Interviewer: What surface of the target does the binder cover?

Designer: A patch of strands, short helices and loops on a GFA family protein from Litoreibacter, mixing acidic, basic and hydrophobic side chains. The binder is an antibody Fv. All structures and outcomes here are computed predictions about the interface, not measurements.

Interviewer: The target sequence is: MSGSGAGTRQTASCHCGAVEITFTMKDDWSDARRCDCSLCRRVKPAALSSDVDALEVIRGQDTLKLYQFGTKTARHYFCGICGTHTHHQRRSNPSEMGVNVGCIVGADPRSAGDALWVDGVRHPNDPK

The starting antibody, numbered sequentially along each chain, is: VH: EVQLVESGGGLVQPGGSLRLSCAASGFTVINKYIHWVRQAPGKGLEWVAAIYASSGKTYYADSVKGRFTISADTSKNTAYLQMNSLRAEDTAVYYCSREEHLIGFPVWGQGTLVTVSS VL: DIQMTQSPSSLSASVGDRVTITCRASQDIYNDLAWYQQKPGKAPKLLIYSASILKSGVPSRFSGSRSGTDFTLTISSLQPEDFATYYCQQSLSLPLTFGQGTKVEIK

Modelled complex:
Amino acid sequence: MSGSGAGTRQTASCHCGAVEITFTMKDDWSDARRCDCSLCRRVKPAALSSDVDALEVIRGQDTLKLYQFGTKTARHYFCGICGTHTHHQRRSNPSEMGVNVGCIVGADPRSAGDALWVDGVRHPNDPK
Amino acid sequence: EVQLVESGGGLVQPGGSLRLSCAASGFTVINKYIHWVRQAPGKGLEWVAAIYASSGKTYYADSVKGRFTISADTSKNTAYLQMNSLRAEDTAVYYCSREEHLIGFPVWGQGTLVTVSS
Amino acid sequence: DIQMTQSPSSLSASVGDRVTITCRASQDIYNDLAWYQQKPGKAPKLLIYSASILKSGVPSRFSGSRSGTDFTLTISSLQPEDFATYYCQQSLSLPLTFGQGTKVEIK
Repeated sequence: MSGSGAGTRQTASCHCGAVEITFTMKDDWSDARRCDCSLCRRVKPAALSSDVDALEVIRGQDTLKLYQFGTKTARHYFCGICGTHTHHQRRSNPSEMGVNVGCIVGADPRSAGDALWVDGVRHPNDPK
Repeated sequence: EVQLVESGGGLVQPGGSLRLSCAASGFTVINKYIHWVRQAPGKGLEWVAAIYASSGKTYYADSVKGRFTISADTSKNTAYLQMNSLRAEDTAVYYCSREEHLIGFPVWGQGTLVTVSS
Repeated sequence: DIQMTQSPSSLSASVGDRVTITCRASQDIYNDLAWYQQKPGKAPKLLIYSASILKSGVPSRFSGSRSGTDFTLTISSLQPEDFATYYCQQSLSLPLTFGQGTKVEIK
């Protein structure tokens, strides 16, 4: 992988290329995480963290679609053309974004197979 | 350094026209929303228009629809607000601002004053 | 259009006071609210976005909160540089709309 560890600048894109973002890794690659909340259970992206103000949409901001549920604290963004989940604002820490590892240029998504699962099931936003 | 510089304001009679410029540096305008926001003397802030240059999408407040046209010239890295059929109530300082995803408007220009008066 | 009703329109306060400014949205805007500070002759300065997140470099005496469609900006201990006009702004939908402003003046 090009670049490792916190502070490294990365580029991520959706499958069709219409959406492109850059971000600064807050943590190392080994800190990629999955959430088991009702949405993440279905889309299941391992994600790396960035601060909200360290993430920039460099292409396709008008193509992004927002999805929210429950208290609408978390913000989930998808490409409106190909449906790829690219990034989300974390409900556990709204000053952080999670970036889908599978969207990161040069990343091997298989390396996220050991990613830590964080407990999203007991969150008050989840359906019962 | 990200900067926006407005120009083109001045004194104009009712019914007249002006074109405002918003010159950008430190980033390219093509893939950012650029907005115009105005503030009448002693009054609050009012959103006017927005453009996303790569798609050509434009948006206008109802108070200016049909009279104002927002545009961008990506080769000059500049957005424009063409204001036609100006009225006294269009008198304001006009700011341009760059929208940042999730954050809103952390970057504003200095503003340019438009006075519409007989 | 989403109306933002800001109160009070002005207030007088002393250095060290706790100051509270409120903003009510005419419909649910979730957390899509920002707070700006503006000093005379200057452009607005972003303080808080997403209702409660401080912009980098903004002092921690500023805080934002939400209860339904009611939003609050709090300055926990007013400083001399905080005398300014404050605006809320909804960012959910176009047209973007601002509260009418709250002028914070020295008592």

The reference is the best design so far, initially this one. What does heavy-chain Glu100Lys do in the first trial?

Designer: Glu100, in CDR-H3, has no stable target contact. The edit ranks better and becomes the reference. Lys100 forms a salt bridge with target Glu56, lies against target Asp53 and hydrogen-bonds to its backbone. A positive charge probably suits this acidic spot where a negative one is repelled.

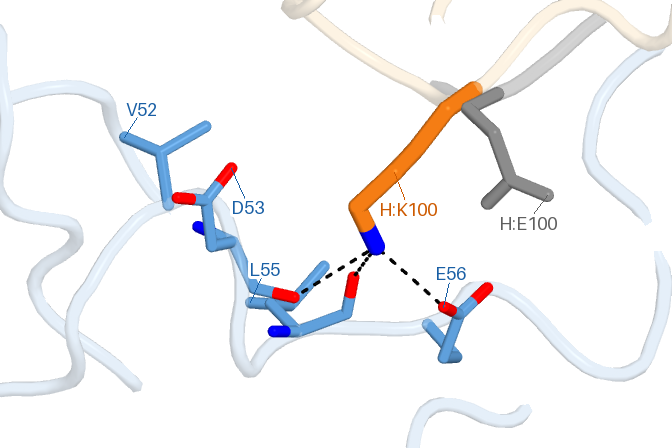
Heavy-chain Glu100Lys near target Asp53 and Glu56, with the old side chain gray, the new one orange and target residues blue. Throughout, dashed lines are the polar contacts of just the one model drawn; the text counts only contacts that most of the models share.

Interviewer: What about heavy-chain Leu102Ile with light-chain Asp32Asn and Ser91Leu?

Designer: Leu102 rests against target Val52, Arg75, Tyr77 and Met97, Asp32 pairs with target Arg75, and Ser91 has no steady partner. The combination is superior by the score, so all three carry forward. Ile102 keeps those contacts except Arg75, Asn32 hydrogen-bonds to target Gln68 and Arg75, and Leu91 stays uninvolved. Isoleucine may fit the hydrophobic patch better, but this trial cannot apportion credit.

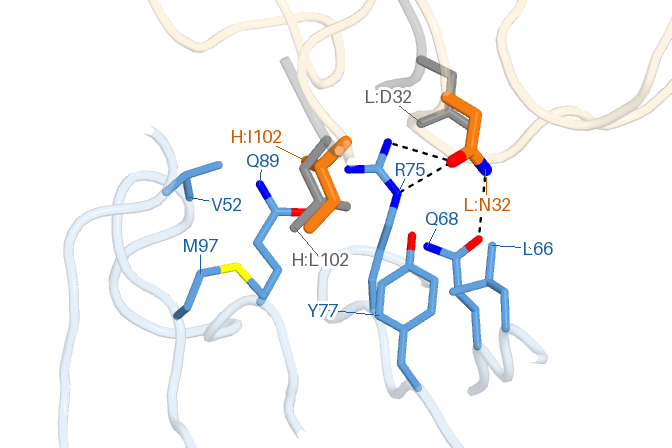
Heavy-chain Leu102Ile and light-chain Asp32Asn with target Val52, Gln68, Arg75, Tyr77 and Met97.

Interviewer: And light-chain Asn32Asp with Ile53Val?

Designer: Asn32 makes those two hydrogen bonds, and Ile53, in CDR-L2, sits against target Pro94 and Ser95. The predicted effect is positive, giving a new reference. Asp32 regains its salt bridge to target Arg75, and the smaller Val53 covers the same two residues. Heavy-chain Lys100 also gains a salt bridge to target Asp53. Charge pairing plausibly helps, though neither edit is isolated.

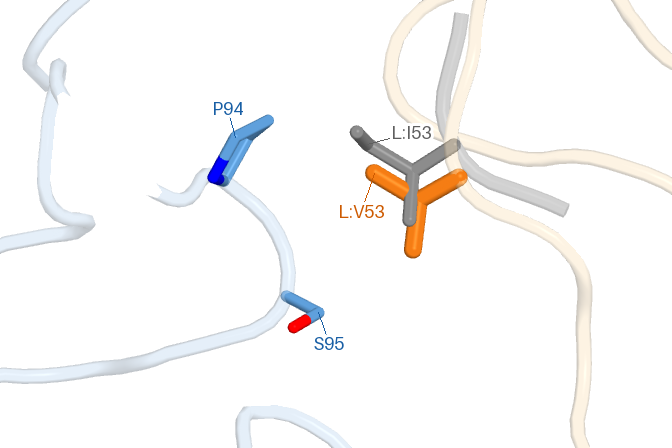
Light-chain Ile53Val beside target Pro94 and Ser95.

Interviewer: How does heavy-chain Lys57Arg fare?

Designer: Lys57, in CDR-H2, forms a salt bridge with target Asp62. The design ranks about the same, so the reference stays. Arginine keeps the bridge and adds a backbone hydrogen bond there, while two contacts with target Asp53 disappear elsewhere. Either positive side chain seems to serve.

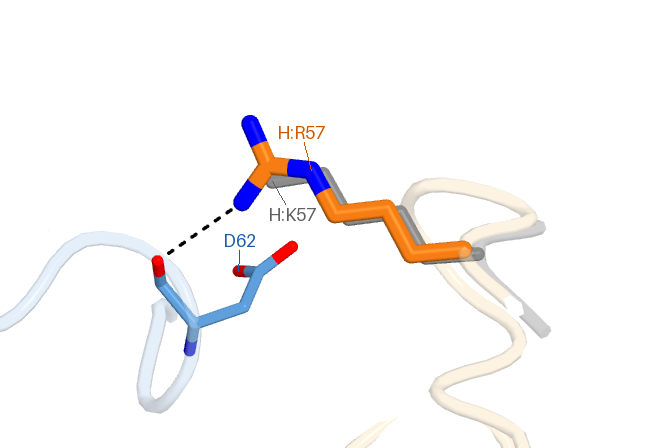
Heavy-chain Lys57Arg beside target Asp62.

Interviewer: Next, heavy-chain Tyr33Ser with light-chain Ser56His?

Designer: Tyr33 lies against target Gln61 and Asp62, and Ser56 hydrogen-bonds to target Asp53. This pair is expected to reduce affinity and is dropped. Ser33 only grazes Gln61, His56 finds no lasting partner, and heavy-chain Lys57 loses its salt bridge. Removing the ring probably uncovers the helix turn at Gln61, although either edit could be responsible.

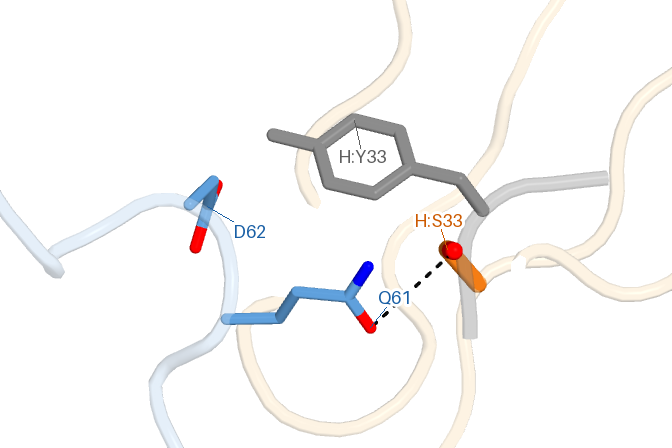
Heavy-chain Tyr33Ser with target Gln61 and Asp62.

Interviewer: What happens with heavy-chain Tyr52Ser and Ser55Val plus light-chain Asn31Ser?

Designer: Tyr52 hydrogen-bonds to the backbone of target Gly60 and Gln61 and leans on Gln61 and Asp62. Ser55 hydrogen-bonds to that same Asp62, while Asn31 skims target Lys72 and Thr73. The result is inferior by the score. Ser52 hydrogen-bonds to Asp62, Val55 merely rests against it, Ser31 makes no steady contact, and the heavy-chain Lys57 bridge goes. Serine is presumably too short to replace tyrosine, but the edits are confounded.

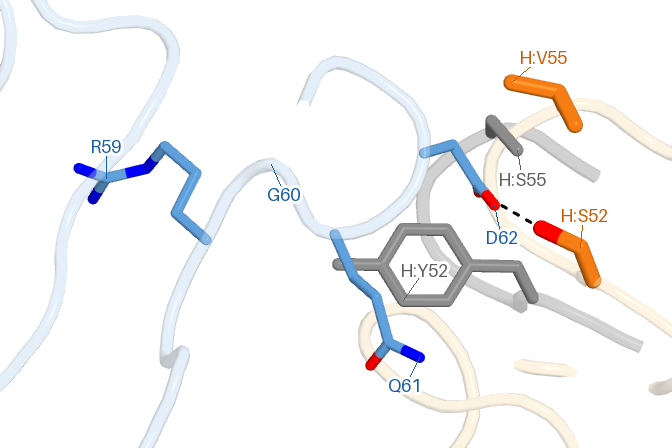
Heavy-chain Tyr52Ser and Ser55Val near target Gly60, Gln61 and Asp62.

Interviewer: And heavy-chain Thr58Ile with light-chain Asn31Gly?

Designer: Thr58 has no regular target contact, and Asn31 has only its glancing ones. The predicted effect is neutral, and neither is kept. The new residues do not engage the target, so probably little is at stake here.

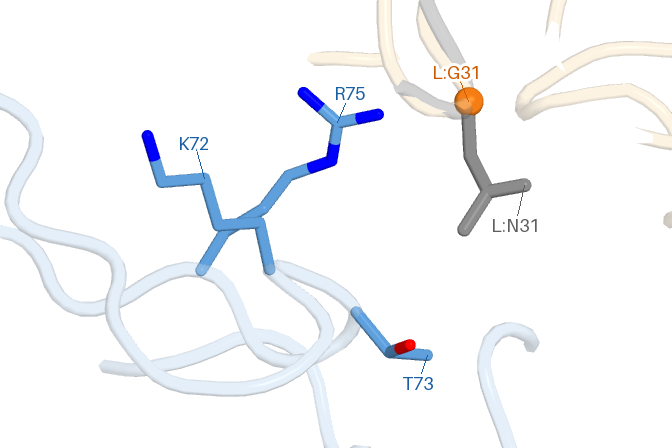
Light-chain Asn31Gly near target Lys72, Thr73 and Arg75.

Interviewer: Suppose light-chain Asn31Gly comes with light-chain Ser93Asn and heavy-chain Ala53Pro?

Designer: Asn31 is marginal, as before, and the other two lack stable contacts. The design is level by the score, leaving the reference in place. No replacement holds the target, which again suggests tolerance at the periphery.

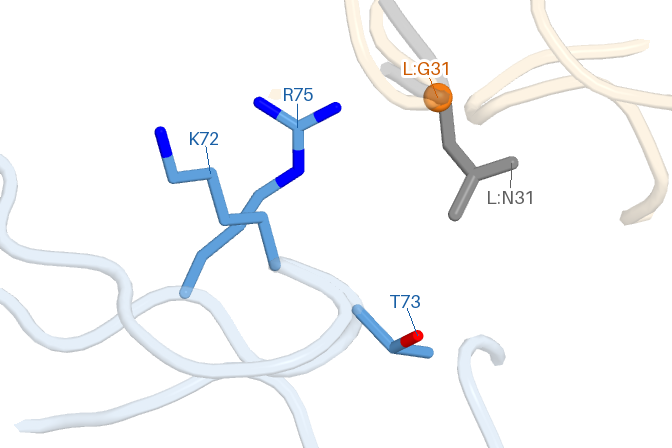
Light-chain Asn31Gly with target Lys72, Thr73 and Arg75.

Interviewer: What about heavy-chain Tyr52Arg alone?

Designer: Tyr52 supplies those backbone hydrogen bonds and covers target Gln61 and Asp62. This edit ranks far worse. Arg52 hardly reaches them, and heavy-chain Ser55 and Lys57 both lose their bonds to Asp62. A nearby acid does not guarantee a salt bridge: the rigid ring and its hydroxyl probably organize this corner in a way flexible arginine cannot.

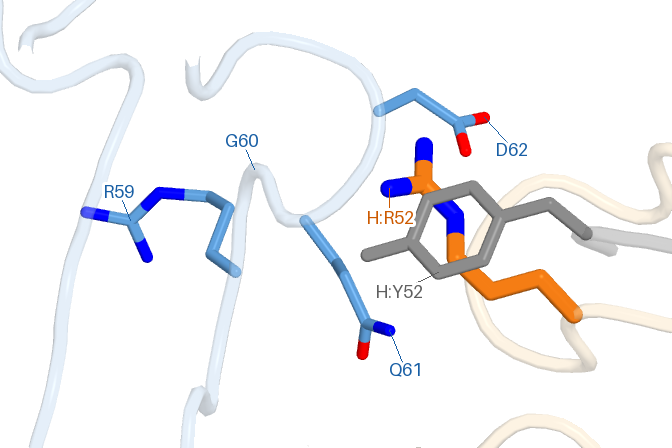
Heavy-chain Tyr52Arg near target Gly60, Gln61 and Asp62.

Interviewer: How about heavy-chain Tyr52Phe with Lys100Tyr?

Designer: Tyr52 holds the turn at target Gly60 to Asp62, and Lys100 bridges to target Asp53 and Glu56. The predicted effect is negative. Phe52 keeps the packing but has no hydroxyl for the backbone bonds, while the uncharged Tyr100 just brushes Glu56. Both polar losses could matter, in unknown shares.

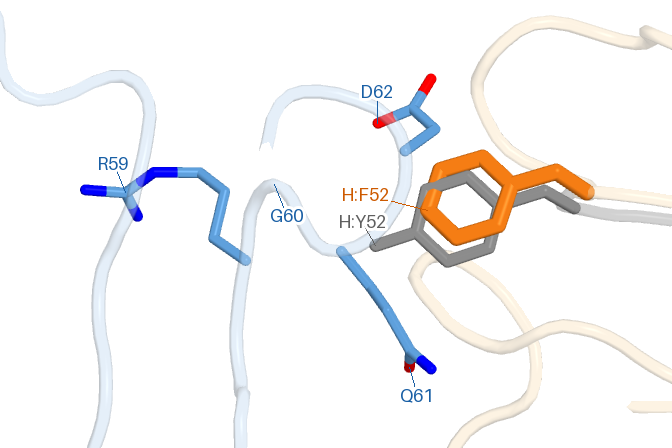
Heavy-chain Tyr52Phe near target Gly60, Gln61 and Asp62.

Interviewer: What does heavy-chain Ile102Leu do?

Designer: Ile102 nestles against target Val52, Tyr77, Gln89 and Met97. The reversion ranks worse, so isoleucine stays. Leucine misses Gln89, and neighboring heavy-chain Ile103 loses touch with target Asp53. This isolates a preference for isoleucine, whose branch nearer the backbone may fit the patch more snugly.

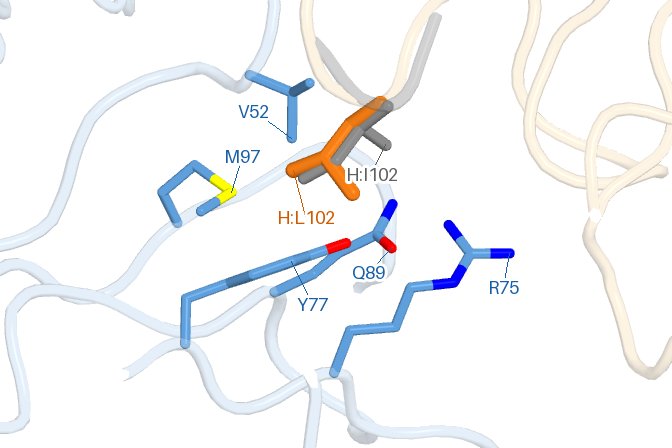
Heavy-chain Ile102Leu among target Val52, Tyr77, Gln89 and Met97.

Interviewer: And heavy-chain Ile103Asn?

Designer: Ile103 lies against target Val52 and Asp53. The edit is expected to reduce affinity greatly. Asn103 hydrogen-bonds to Asp53 but abandons Val52, and Asp53 loses its salt bridges with heavy-chain Lys100 and light-chain Lys55. New hydrogen bonds apparently cannot repay the lost hydrophobic cover and charge pairs.

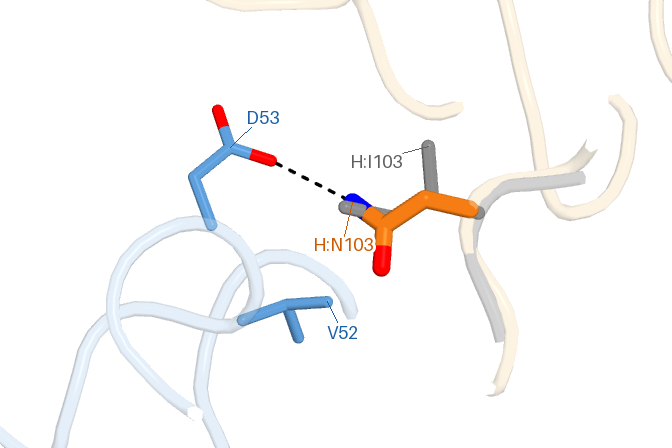
Heavy-chain Ile103Asn beside target Val52 and Asp53.

Interviewer: What of heavy-chain Tyr52Phe and His101Tyr with light-chain Val53Leu?

Designer: Tyr52 grips the turn at target Gln61. His101 sits against target Val57 and Tyr77 and hydrogen-bonds to target His87, while Val53 touches target Pro94 and Ser95. The trio is far inferior by the score. The complex has no reliably predicted arrangement, so contacts cannot explain the result or single out an edit.

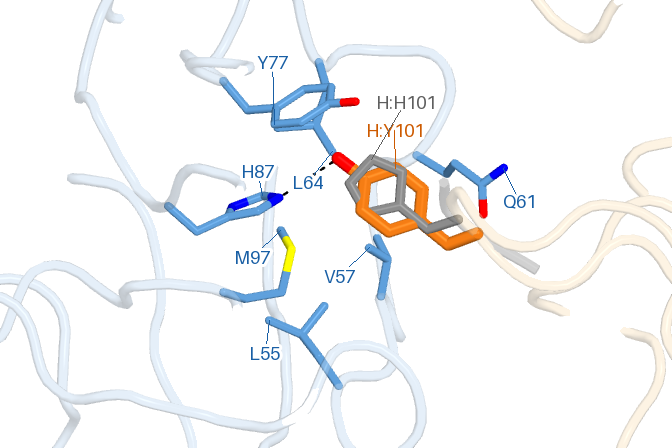
Heavy-chain His101Tyr among target Val57, Tyr77 and His87.

Interviewer: And heavy-chain Tyr33Phe with Tyr52Trp?

Designer: Both tyrosines press on target Gln61 and Asp62, with Tyr52 also bonding to the backbone. The predicted effect is strongly negative. Phe33 loses steady contact, and Trp52 packs without those hydrogen bonds. Aromatic character alone seems insufficient, though the two edits are not separated.

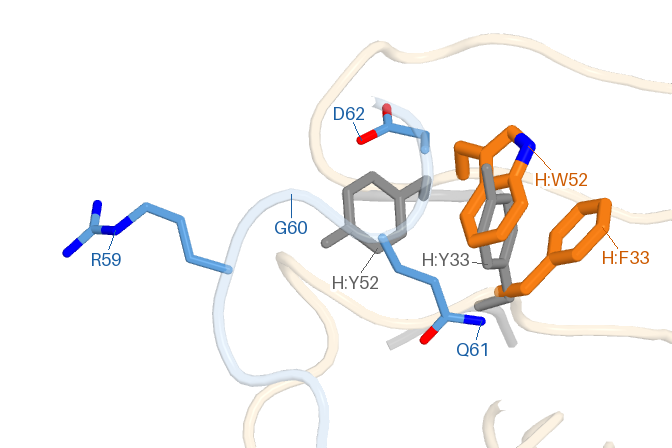
Heavy-chain Tyr33Phe and Tyr52Trp near target Gly60, Gln61 and Asp62.

Interviewer: How do heavy-chain Val29Ile and Ser54Ala fare with light-chain Ser93Asn?

Designer: None of the original residues consistently touches the target. Predicted affinity is essentially unchanged, and the reference stands. The replacements make no stable contacts either, which likely explains the indifference.

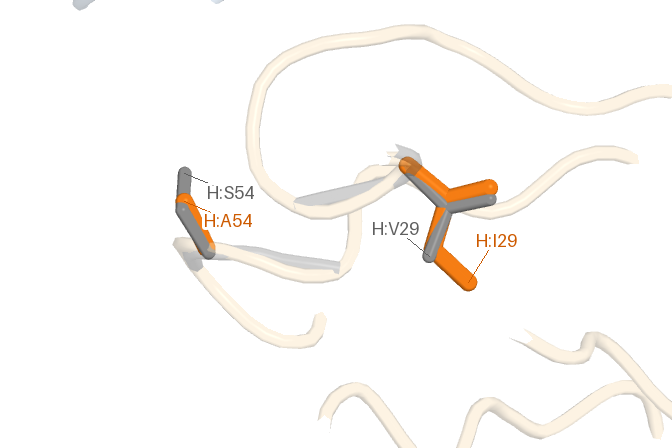
Heavy-chain Val29Ile and Ser54Ala, with no target residue close enough to be drawn.

Interviewer: What about heavy-chain His101Arg?

Designer: His101 contacts target Val57 and Tyr77, with a hydrogen bond to target His87. The design ranks far worse. Arg101 keeps Tyr77 and reaches target Gln61 but loses Val57 and His87, and heavy-chain Lys100 loses its bridge to target Asp53. The site probably prefers a compact ring that can hydrogen-bond.

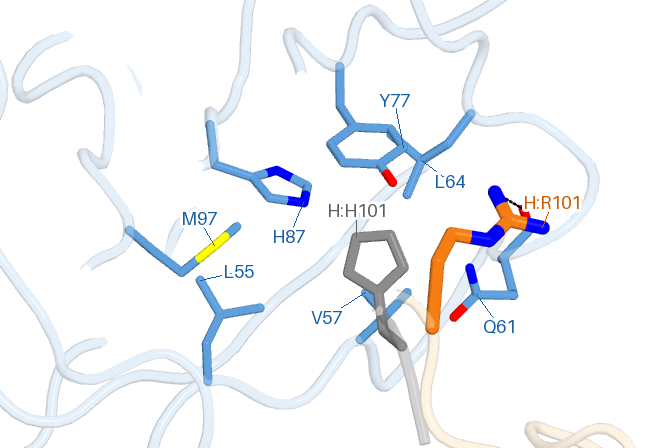
Heavy-chain His101Arg among target Val57, Gln61, Tyr77 and His87.

Interviewer: Which design is best overall?

Designer: The reference from the third trial, carrying heavy-chain Glu100Lys and Leu102Ile and light-chain Ile53Val and Ser91Leu, with light-chain Asp32 restored. It ranks far better than the start, and its predicted interface is moderately confident.

Its sequence is: VH: EVQLVESGGGLVQPGGSLRLSCAASGFTVINKYIHWVRQAPGKGLEWVAAIYASSGKTYYADSVKGRFTISADTSKNTAYLQMNSLRAEDTAVYYCSREKHIIGFPVWGQGTLVTVSS VL: DIQMTQSPSSLSASVGDRVTITCRASQDIYNDLAWYQQKPGKAPKLLIYSASVLKSGVPSRFSGSRSGTDFTLTISSLQPEDFATYYCQQLLSLPLTFGQGTKVEIK

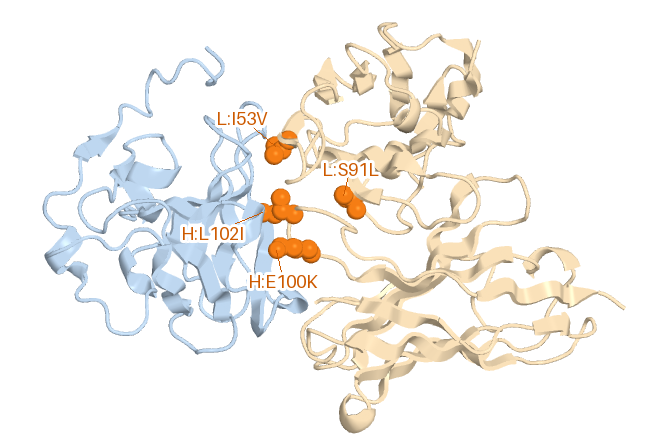
The whole final complex, with the target pale blue, the binder pale orange and side chains that differ from the start as orange spheres.

Interviewer: So what does this target want from a binder?

Designer: In CDR-H3, the predictions favor lysine at heavy-chain 100 facing target Asp53 and Glu56, histidine at 101 reaching target His87, and isoleucines at 102 and 103 covering the patch around target Val52. At the turn from target Gly60 to Asp62, they favor heavy-chain Tyr52 and, on evidence from combined edits only, Tyr33 and Ser55, with lysine or arginine at 57.

Heavy-chain Asn31 and Lys32 hold the backbone of target Ile58 and Val57, but go untested. Light-chain Asp32 complements target Arg75 and Val53 covers target Pro94, though their separate contributions are unknown. Peripheral positions such as light-chain 31 and 93 appear tolerant.

The predictions argue against an acid at heavy-chain 100, arginine at 52 or 101, and asparagine in place of Ile103. Every design that replaces heavy-chain Tyr52 ranks lower, even those that keep an aromatic ring.